# Designing a minibinder for a GNAT family acetyltransferase

The target is an acetyltransferase (GNAT) family protein from Tepidimicrobium xylanilyticum.

Target sequence: MGYVEKQFYCKNNFCWYIRSANVDDARELIKYYNFVAGETDYLNFGKDEFNISLEKEEEYIQDIFNDDTSIILVALMDNEIVGSLQLISYLRNRLSQNAELSISVKKQYWNKGIGSSLLEQAIDFARKADLKNIFLGVREDNFKAIRLYQKFGFHICGCRKHFFYINKEYYDEILMQLTLK

Starting binder sequence: DDDDDESERERVEAAFQRLIKFVDKRAQQGNEEFQELLEILLELYQEYRNGEIDLDEFAFYAYEFAFVLYLYLPGDDDAEYVFDIFNELLDFI

Computed backbone of the complex, before any changes:
């Protein structure tokens, strides 16, 4: 099962913990995704564009929980979701050694180590699940995220031109890959 | 050979200094994205100087930022300048 025990982190008087999401998190995750989408243009959806029903979110979380090679992580501070990461393995057997990663952190809590701790937990899970590769996409001008991924061993493997269309402008997506030992 | 290693180090460091100067100029002009990139590149250099990453790692990370910057820039003299930096770093890698 895609499950991670609660892990505590503290940095510069900020403390949070990370655990796997469960079905009871569905409503707070919907609120979380709509909130973070309104804070930045770096996500692939905008404010109020995360229009999934509570029931469908619950089903999705349950499906991921039942998948031994996929996980949803939440970072919490005072019972508030402040960050989230999804690591979703490919469905087809010939590709299932690969997973896609997406990560977000509330802007208020950027640069405090939450993104790093989410990545650390996701990579640890991926190794234990015997995954071979983690892939992600990042907007070309999100230099801080690119540097963070480099620190965790991700390297550029390609780009997708004009992948984002936001505020009447196009942006390229940089594709990055981590190959696990 | 120590002389070959020092020459390679000097080439990588020179290419990186060209990248820093390019980004610094645009950061001074008030571009917030280039201000952020400048901070990242300066920190990357400090990690290299402190021995936290070696020359190969440093060159590879710098190469990746030169690539990203090349894609980000419009296709003009600026993009050609950064492409030359990218090629110098690529020759080392």
């Amino acid at each position: 099962m895609g499950y991670v025990e609660k892990q505590f982190y503290c940095k510069n008087n900020f403390c949070w913990y990370i655990r796997s999401a469960n079905v009871d998190d569905a409503r707070e995750l919907i609120k979380y995704y709509n909130f973070v989408a309104g804070e930045t243009d770096y996500l692939n959806f905008g404010k109020d564009e995360f229009n999934i029903s509570l029931e469908k979110e619950e089903e999705y979380i349950q499906d991921i929980f039942n998948d031994d090679t996929s996980i949803i992580l939440v970072a919490l501070m005072d019972n508030e979701i402040v960050g989230s990461l999804q690591l979703i393995s490919y469905l087809r057997n010939r590709l299932s050694q690969n997973a896609e990663l997406s990560i977000s952190v509330k802007k208020q809590y950027w640069n405090k180590g939450i993104g790093s701790s989410l990545l650390e937990q996701a990579i640890d899970f991926a190794r234990k699940a015997d995954l071979k590769n983690i892939f992600l996409g990042v907007r070309e001008d999100n230099f801080k995220a690119i540097r963070l991924y480099q620190k965790f061993g991700f390297h550029i493997c390609g780009c997708r031109k004009h992948f984002f269309y936001i505020n009447k402008e196009y942006y390229d997506e940089i594709l990055m890959q981590l190959t696990l030992k | 050979d120590d002389d070959d290693d020092e020459s390679e180090r000097e080439r990588v460091e020179a290419a990186f200094q060209r990248l820093i100067k390019f980004v610094d100029k645009r950061a001074q002009q008030g571009n917030e994205e280039f201000q952020e990139l400048l901070e990242i590149l300066l920190e990357l250099y400090q990690e290299y100087r402190n021995g936290e990453i070696d020359l190969d790692e440093f060159a590879f990370y710098a190469y990746e930022f030169a690539f990203v910057l090349y894609l980000y820039l419009p296709g003009d003299d600026d993009a050609e300048y950064v492409f030359d930096i990218f090629n110098e770093l690529l020759d080392f890698i």

Every structure and outcome here is computed, and none is measured.

## Mutant 1

Q: Does the binder swap p.Tyr61Asp leave predicted binding unchanged?

A: Yes, essentially. On binder helix 3, Tyr61 rests against target Gln150 and His155. Aspartate gives up His155 but gains a salt bridge to target Arg147 and a backbone hydrogen bond to Gln150, so gains and losses may cancel. The parent sequence, meaning the best design so far, remains the starting binder.

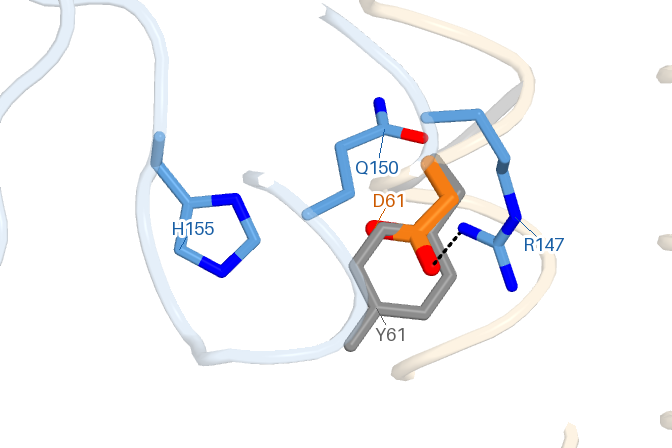
The p.Tyr61Asp swap, with the old side chain in gray, the new one in orange, and target Arg147, Gln150 and His155 in blue. These views use one predicted model apiece and draw its polar contacts as dashes; some don't hold up in repeat predictions, and the text doesn't count them.

## Mutant 2

Q: Is the binder predicted to be worse than the parent sequence after p.Leu44Asn?

A: Yes, it is expected to bind worse. Leu44, on helix 2, only grazes target Arg147, whereas asparagine hydrogen-bonds to it. The contacts do not explain the loss, though asparagine generally suits helices less well than leucine. Leu44 stays.

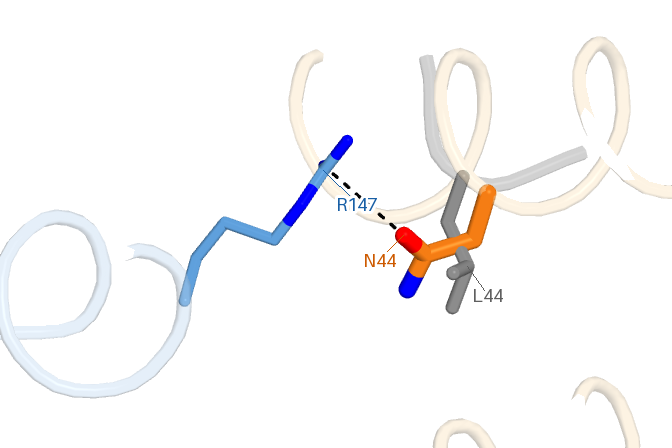
The p.Leu44Asn swap beside target Arg147.

## Mutant 3

Q: Is the mutant with p.Glu33Gln, p.Glu47Trp and p.Glu64Leu a stronger predicted binder than the parent sequence?

A: No, it is predicted to be far weaker, and cannot be placed reliably on the target. In the parent sequence, Glu33 sits near the similarly charged target Asp141, and Glu47 forms salt bridges with target Arg147 and Lys151. Glu64, on helix 3, hydrogen-bonds to target Gln150, His155 and the Ile156 backbone. No single swap can be blamed, and all are dropped.

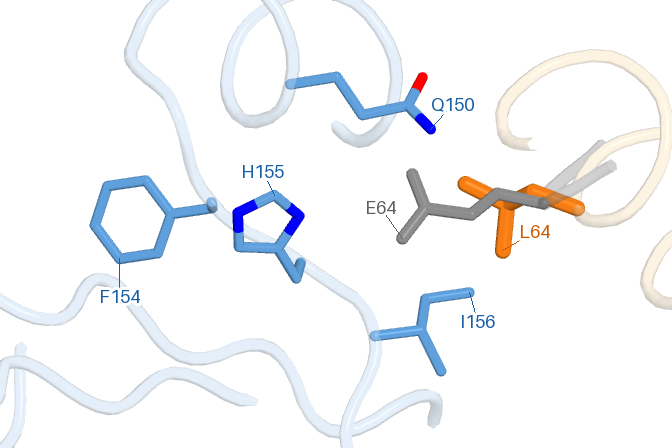
The p.Glu64Leu swap with target Gln150, Phe154, His155 and Ile156.

## Mutant 4

Q: Do p.Glu36Trp, p.Ile40Trp and p.Leu44Glu leave predicted binding unchanged?

A: No, modelled binding goes down. Along helix 2, Trp36 adds target Phe143 to its Lys144 contact, Trp40 trades target Lys144 for Ile146 and Gln150, and Glu44 forms a salt bridge with target Arg147. However, binder Phe65 loses target Phe143, and binder Glu47 loses target Lys151. The large rings may crowd their neighbours, though no swap is tested alone. None is kept.

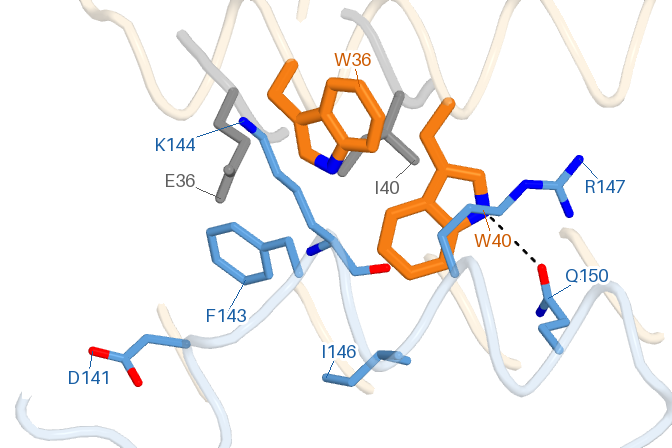
The p.Ile40Trp and p.Glu36Trp swaps with target Asp141, Phe143, Lys144, Ile146, Arg147 and Gln150.

## Mutant 5

Q: Is the binder predicted to be worse than the parent sequence after p.Glu64Ile?

A: Yes, it is expected to bind far worse, with no trustworthy bound arrangement. Glutamate's carboxylate accepts hydrogen bonds from target Gln150, His155 and the Ile156 backbone, which isoleucine's hydrocarbon side chain cannot do. This single swap suggests that the network anchors helix 3. Glu64 stays.

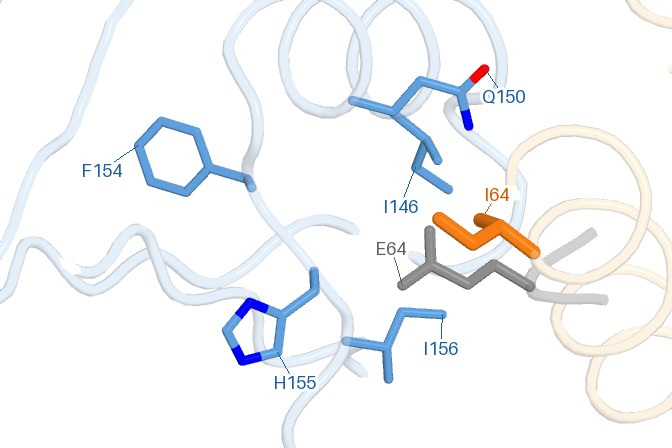
The p.Glu64Ile swap with target Ile146, Gln150, Phe154, His155 and Ile156.

## Mutant 6

Q: Is the p.Glu33Lys mutant a stronger predicted binder than the parent sequence?

A: Yes, it is modelled as stronger. Glu33, on helix 2, puts a negative charge near target Asp141. Lysine forms a salt bridge there, hydrogen-bonds to target Tyr42 and the Asp141 backbone, and lies against target Phe143. Binder Glu36 also gains a hydrogen bond to the target Lys144 backbone. Turning repulsion into attraction probably drives the gain. This mutant becomes the parent sequence.

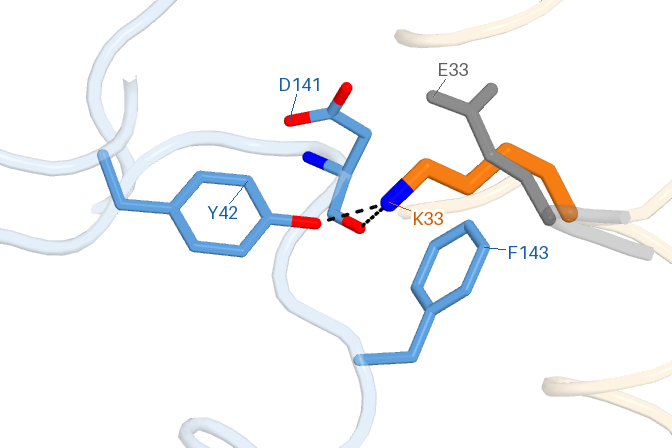
The p.Glu33Lys swap with target Tyr42, Asp141 and Phe143.

## Mutant 7

Q: Do p.Lys33Tyr, p.Phe60Tyr and p.Phe65Tyr leave predicted binding unchanged?

A: No, computed binding falls sharply. Tyr33 still touches target Asp141 and Phe143 but lacks lysine's salt bridge and hydrogen bonds. On helix 3, Tyr60 keeps target His155, while Tyr65 loses target Arg147 and hydrogen-bonds to Gln150. Losing the lysine is a plausible cause, but the other swaps may contribute. All are discarded.

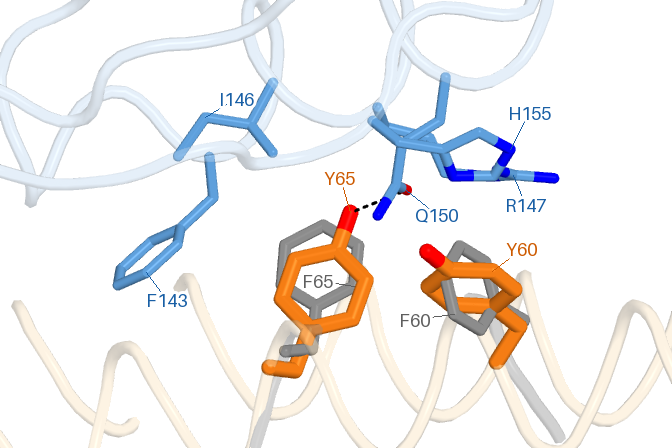
The p.Phe65Tyr and p.Phe60Tyr swaps with target Phe143, Ile146, Arg147, Gln150 and His155.

## Mutant 8

Q: Is the binder predicted to be worse than the parent sequence after p.Glu47Asp?

A: No, it is expected to bind about the same. Glu47, on helix 2, pairs with target Arg147 and Lys151, while the shorter aspartate reaches only Arg147. The Lys151 bridge therefore seems dispensable. The parent sequence keeps Glu47.

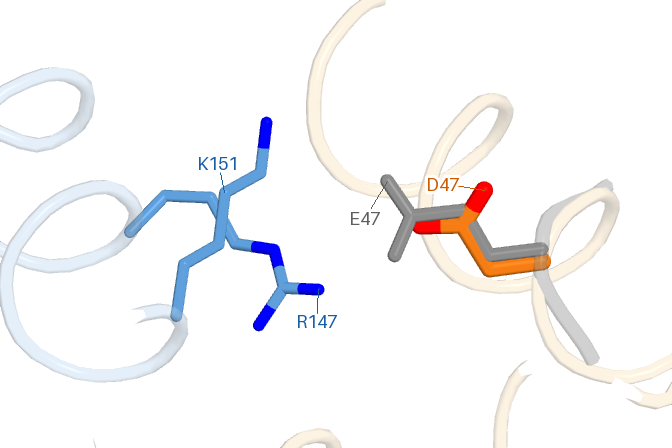
The p.Glu47Asp swap with target Arg147 and Lys151.

## Mutant 9

Q: Is the mutant with p.Ile40Val, p.Glu47Asp and p.Tyr61Asp a stronger predicted binder than the parent sequence?

A: Yes, it is predicted to be stronger. The smaller Val40 keeps isoleucine's contacts with target Phe143, Lys144 and Arg147. Asp47 gives up target Lys151 and Asp61 gives up target His155, but both form salt bridges with Arg147. Nearby, binder Glu36, Glu39 and Leu44 engage target Phe143, Lys144 and Arg147, respectively.

Each aspartate made little difference when tried alone, and valine is never tried alone, so credit belongs to the combination, which may let helix 2 settle more snugly. All three swaps enter the parent sequence.

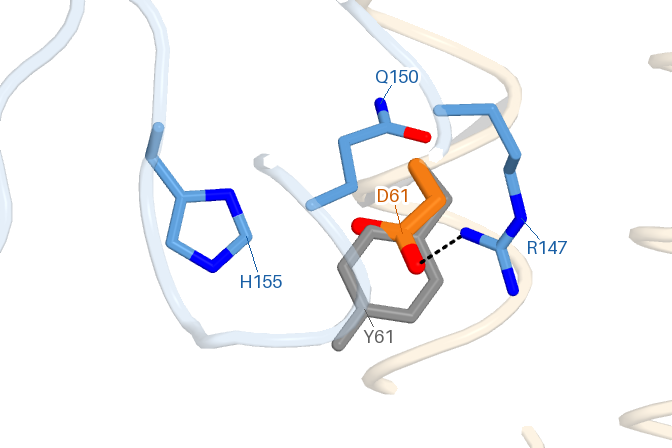
The p.Tyr61Asp swap with target Arg147, Gln150 and His155.

## Mutant 10

Q: Does p.Pro74Glu leave predicted binding unchanged?

A: No, modelled binding goes up. Pro74, in the loop after helix 3, has no lasting contact with the target. Glutamate reaches target Lys161 to form a salt bridge, and binder Tyr72 gains contact with target Glu140. These gains apparently outweigh any repulsion from nearby target Asp172. Glu74 joins the parent sequence.

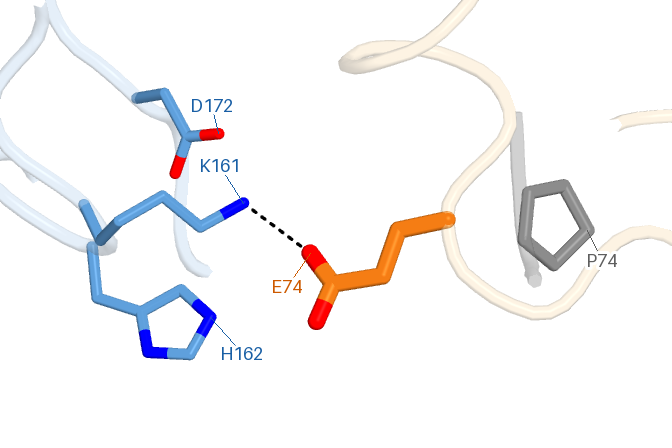
The p.Pro74Glu swap with target Lys161, His162 and Asp172.

## Mutant 11

Q: Is the binder predicted to be worse than the parent sequence after p.Phe60Gln, p.Phe65Leu and p.Phe92Leu?

A: No, it is expected to bind about the same. Gln60 still meets target His155, and position 92, on helix 4, holds no steady contact either way. Phe65 covers target Phe143, Ile146, Arg147 and Gln150, whereas leucine only brushes Ile146 and Gln150. The contacts do not clearly explain why that loss is tolerated. The parent sequence stands.

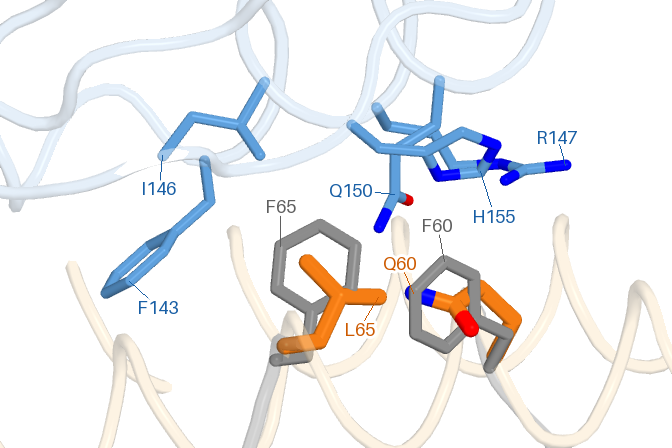
The p.Phe65Leu and p.Phe60Gln swaps with target Phe143, Ile146, Arg147, Gln150 and His155.

## Mutant 12

Q: Is the mutant with p.Glu36His, p.Asp61Leu and p.Glu64Leu a stronger predicted binder than the parent sequence?

A: No, it is computed to be far weaker. His36 loses target Phe143 and the hydrogen bond to the Lys144 backbone. Leu61 forfeits the salt bridge to target Arg147, and Leu64 touches target Ile156 without any of glutamate's hydrogen bonds. Mutant 5 makes position 64 a likely contributor, although the effects cannot be separated here. None is kept.

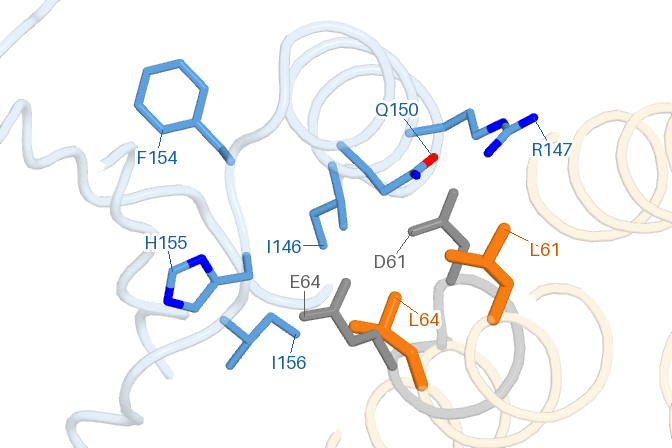
The p.Glu64Leu and p.Asp61Leu swaps with target Ile146, Arg147, Gln150, Phe154, His155 and Ile156.

## Mutant 13

Q: Does p.Glu8Ala leave predicted binding unchanged?

A: Yes, it stays about level. Position 8 is on helix 1, where neither side chain makes steady contact with the target, so there is probably little to gain or lose. Glu8 stays.

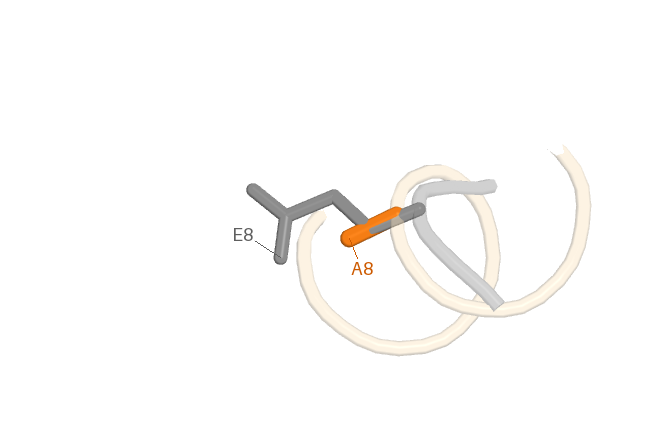
The p.Glu8Ala swap, with no target residue near enough to draw.

## Mutant 14

Q: Is the binder predicted to be worse than the parent sequence after p.Glu64Asp?

A: Yes, it is expected to bind worse. Aspartate keeps the hydrogen bonds to target His155 and the Ile156 backbone, but loses the one to Gln150 and no longer packs against His155. Binder Tyr72 also loses target Phe143. With the charge preserved and the side chain one carbon shorter, reach seems to matter too. Glu64 stays.

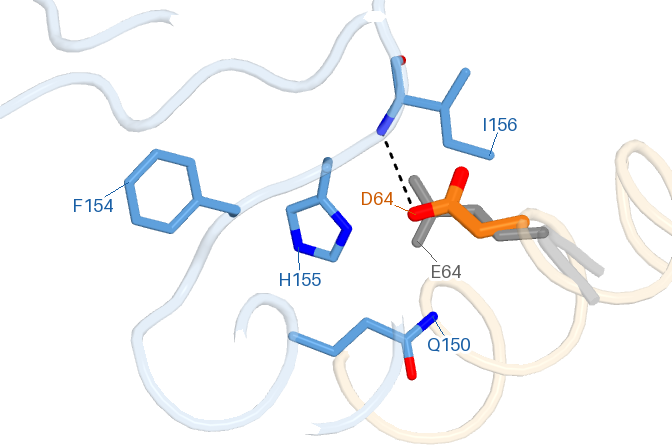
The p.Glu64Asp swap with target Gln150, Phe154, His155 and Ile156.

## Mutant 15

Q: Is the mutant with p.Asp56Gly, p.Asp61Asn and p.Glu64Asp a stronger predicted binder than the parent sequence?

A: No, it is modelled as weaker. Position 56, on helix 3, has no steady target contact before or after. Neutral Asn61 keeps target Gln150 but loses the Arg147 salt bridge, and Asp64 again falls short of Gln150. Since p.Glu64Asp alone lowers predicted binding, the cost of the other swaps is unclear. All are dropped.

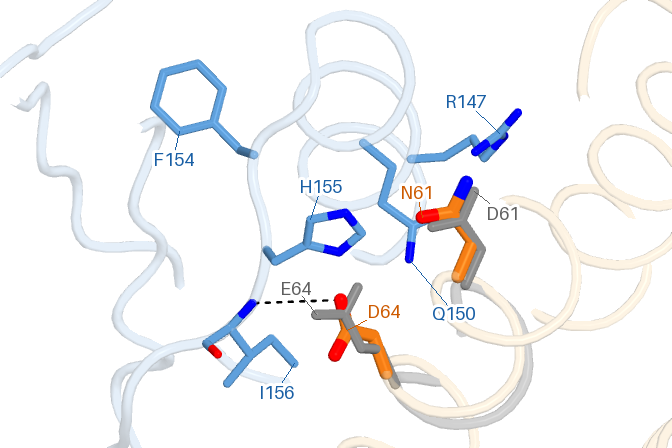
The p.Glu64Asp and p.Asp61Asn swaps with target Arg147, Gln150, Phe154, His155 and Ile156.

## Mutant 16

Q: Do p.Glu43Asp, p.Phe60Gln and p.Phe65Leu leave predicted binding unchanged?

A: Yes, more or less. Glu43, on helix 2, has no steady contact in the current parent sequence, while aspartate pairs with target Arg147 and Lys151. Gln60 retains target His155, and Leu65 keeps only target Gln150. The new bridges might offset lost packing, but mutant 11 holds level without them. The parent sequence is retained.

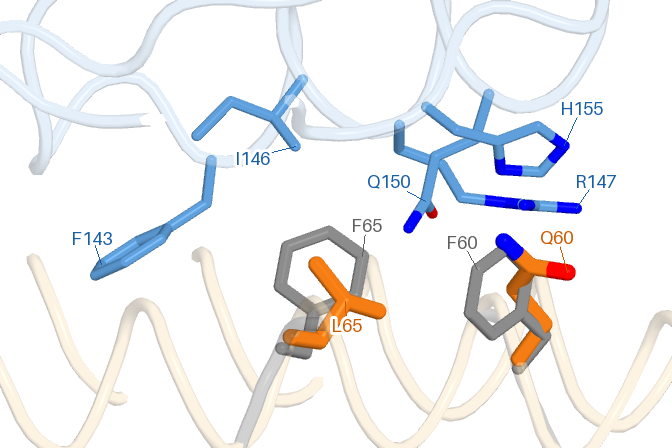
The p.Phe65Leu and p.Phe60Gln swaps with target Phe143, Ile146, Arg147, Gln150 and His155.

## Mutant 17

Q: Is the binder predicted to be worse than the parent sequence after p.Leu71Tyr?

A: Yes, it is expected to bind worse. Leu71, late in helix 3, rests on target Cys159. Tyrosine keeps that contact and adds target Lys161, so lost contacts do not explain the result. The larger, more polar ring may fit this spot poorly. Leu71 stays.

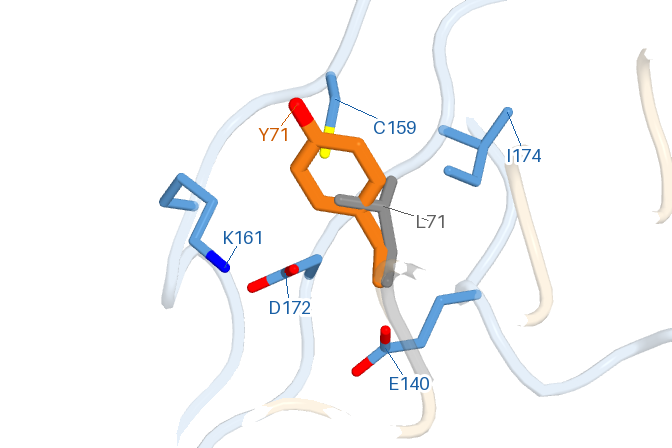
The p.Leu71Tyr swap with target Glu140, Cys159, Lys161, Asp172 and Ile174.

## Mutant 18

Q: Is the p.Asp91Ala mutant a stronger predicted binder than the parent sequence?

A: No, the two are predicted to be roughly equivalent. Neither side chain at this helix 4 position engages the target steadily, which probably explains the lack of effect. Asp91 stays.

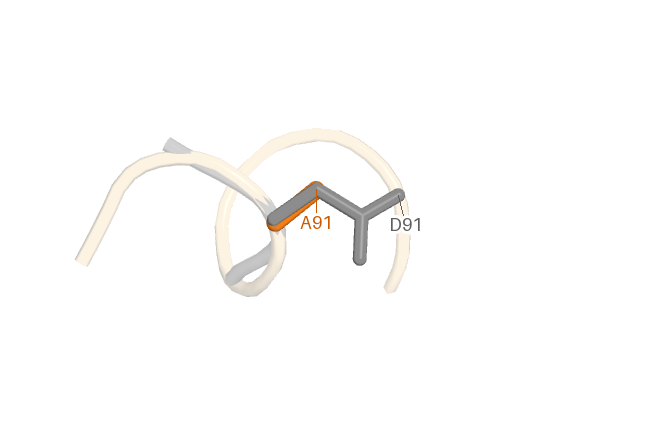
The p.Asp91Ala swap, with no target residue near enough to draw.

## What the predictions favor

The best design is mutant 10, carrying p.Glu33Lys, p.Ile40Val, p.Glu47Asp, p.Tyr61Asp and p.Pro74Glu. It is predicted to bind far better than the starting binder, with a confidently modelled interface.

Final binder sequence: DDDDDESERERVEAAFQRLIKFVDKRAQQGNEKFQELLEVLLELYQDYRNGEIDLDEFAFDAYEFAFVLYLYLEGDDDAEYVFDIFNELLDFI

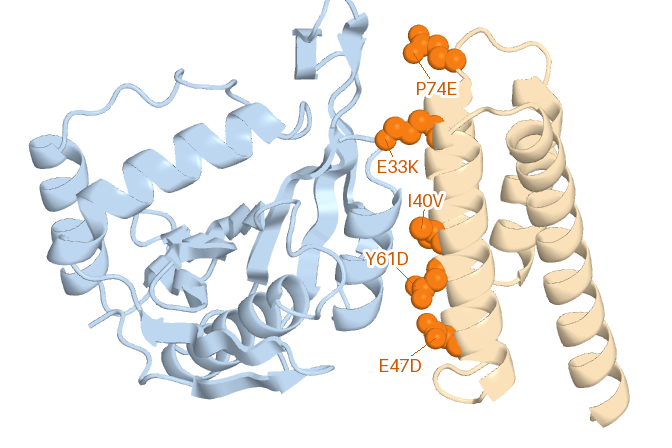
The final complex, with the target in pale blue, the binder in pale orange, and side chains that differ from the start as orange spheres.

Binder helices 2 and 3 carry the interface. The predictions most clearly favor glutamate at binder position 64, long and polar enough to link target Gln150, His155 and the Ile156 backbone. They also favor matching the target's charges: lysine at 33 for Asp141, glutamate at 74 for Lys161, and aspartates at 47 and 61 for Arg147 when combined with valine at 40.

Binder Leu37, Val40, Phe65 and Val68 supply nonpolar packing around target Phe143, while Phe67 and Leu71 cover target Ile156 and Cys159. Positions 60 and 65 tolerate glutamine and leucine together, and alanine at 8 or 91 changes little.

The predictions argue against a hydrophobic or shortened side chain at 64, glutamate at 33, asparagine at 44 and tyrosine at 71. Less certainly, they disfavor tryptophans at 36 and 40 and tyrosine at 33, which appear only alongside other swaps. Overall, the modelled target prefers well-placed charges and modestly sized side chains to added bulk.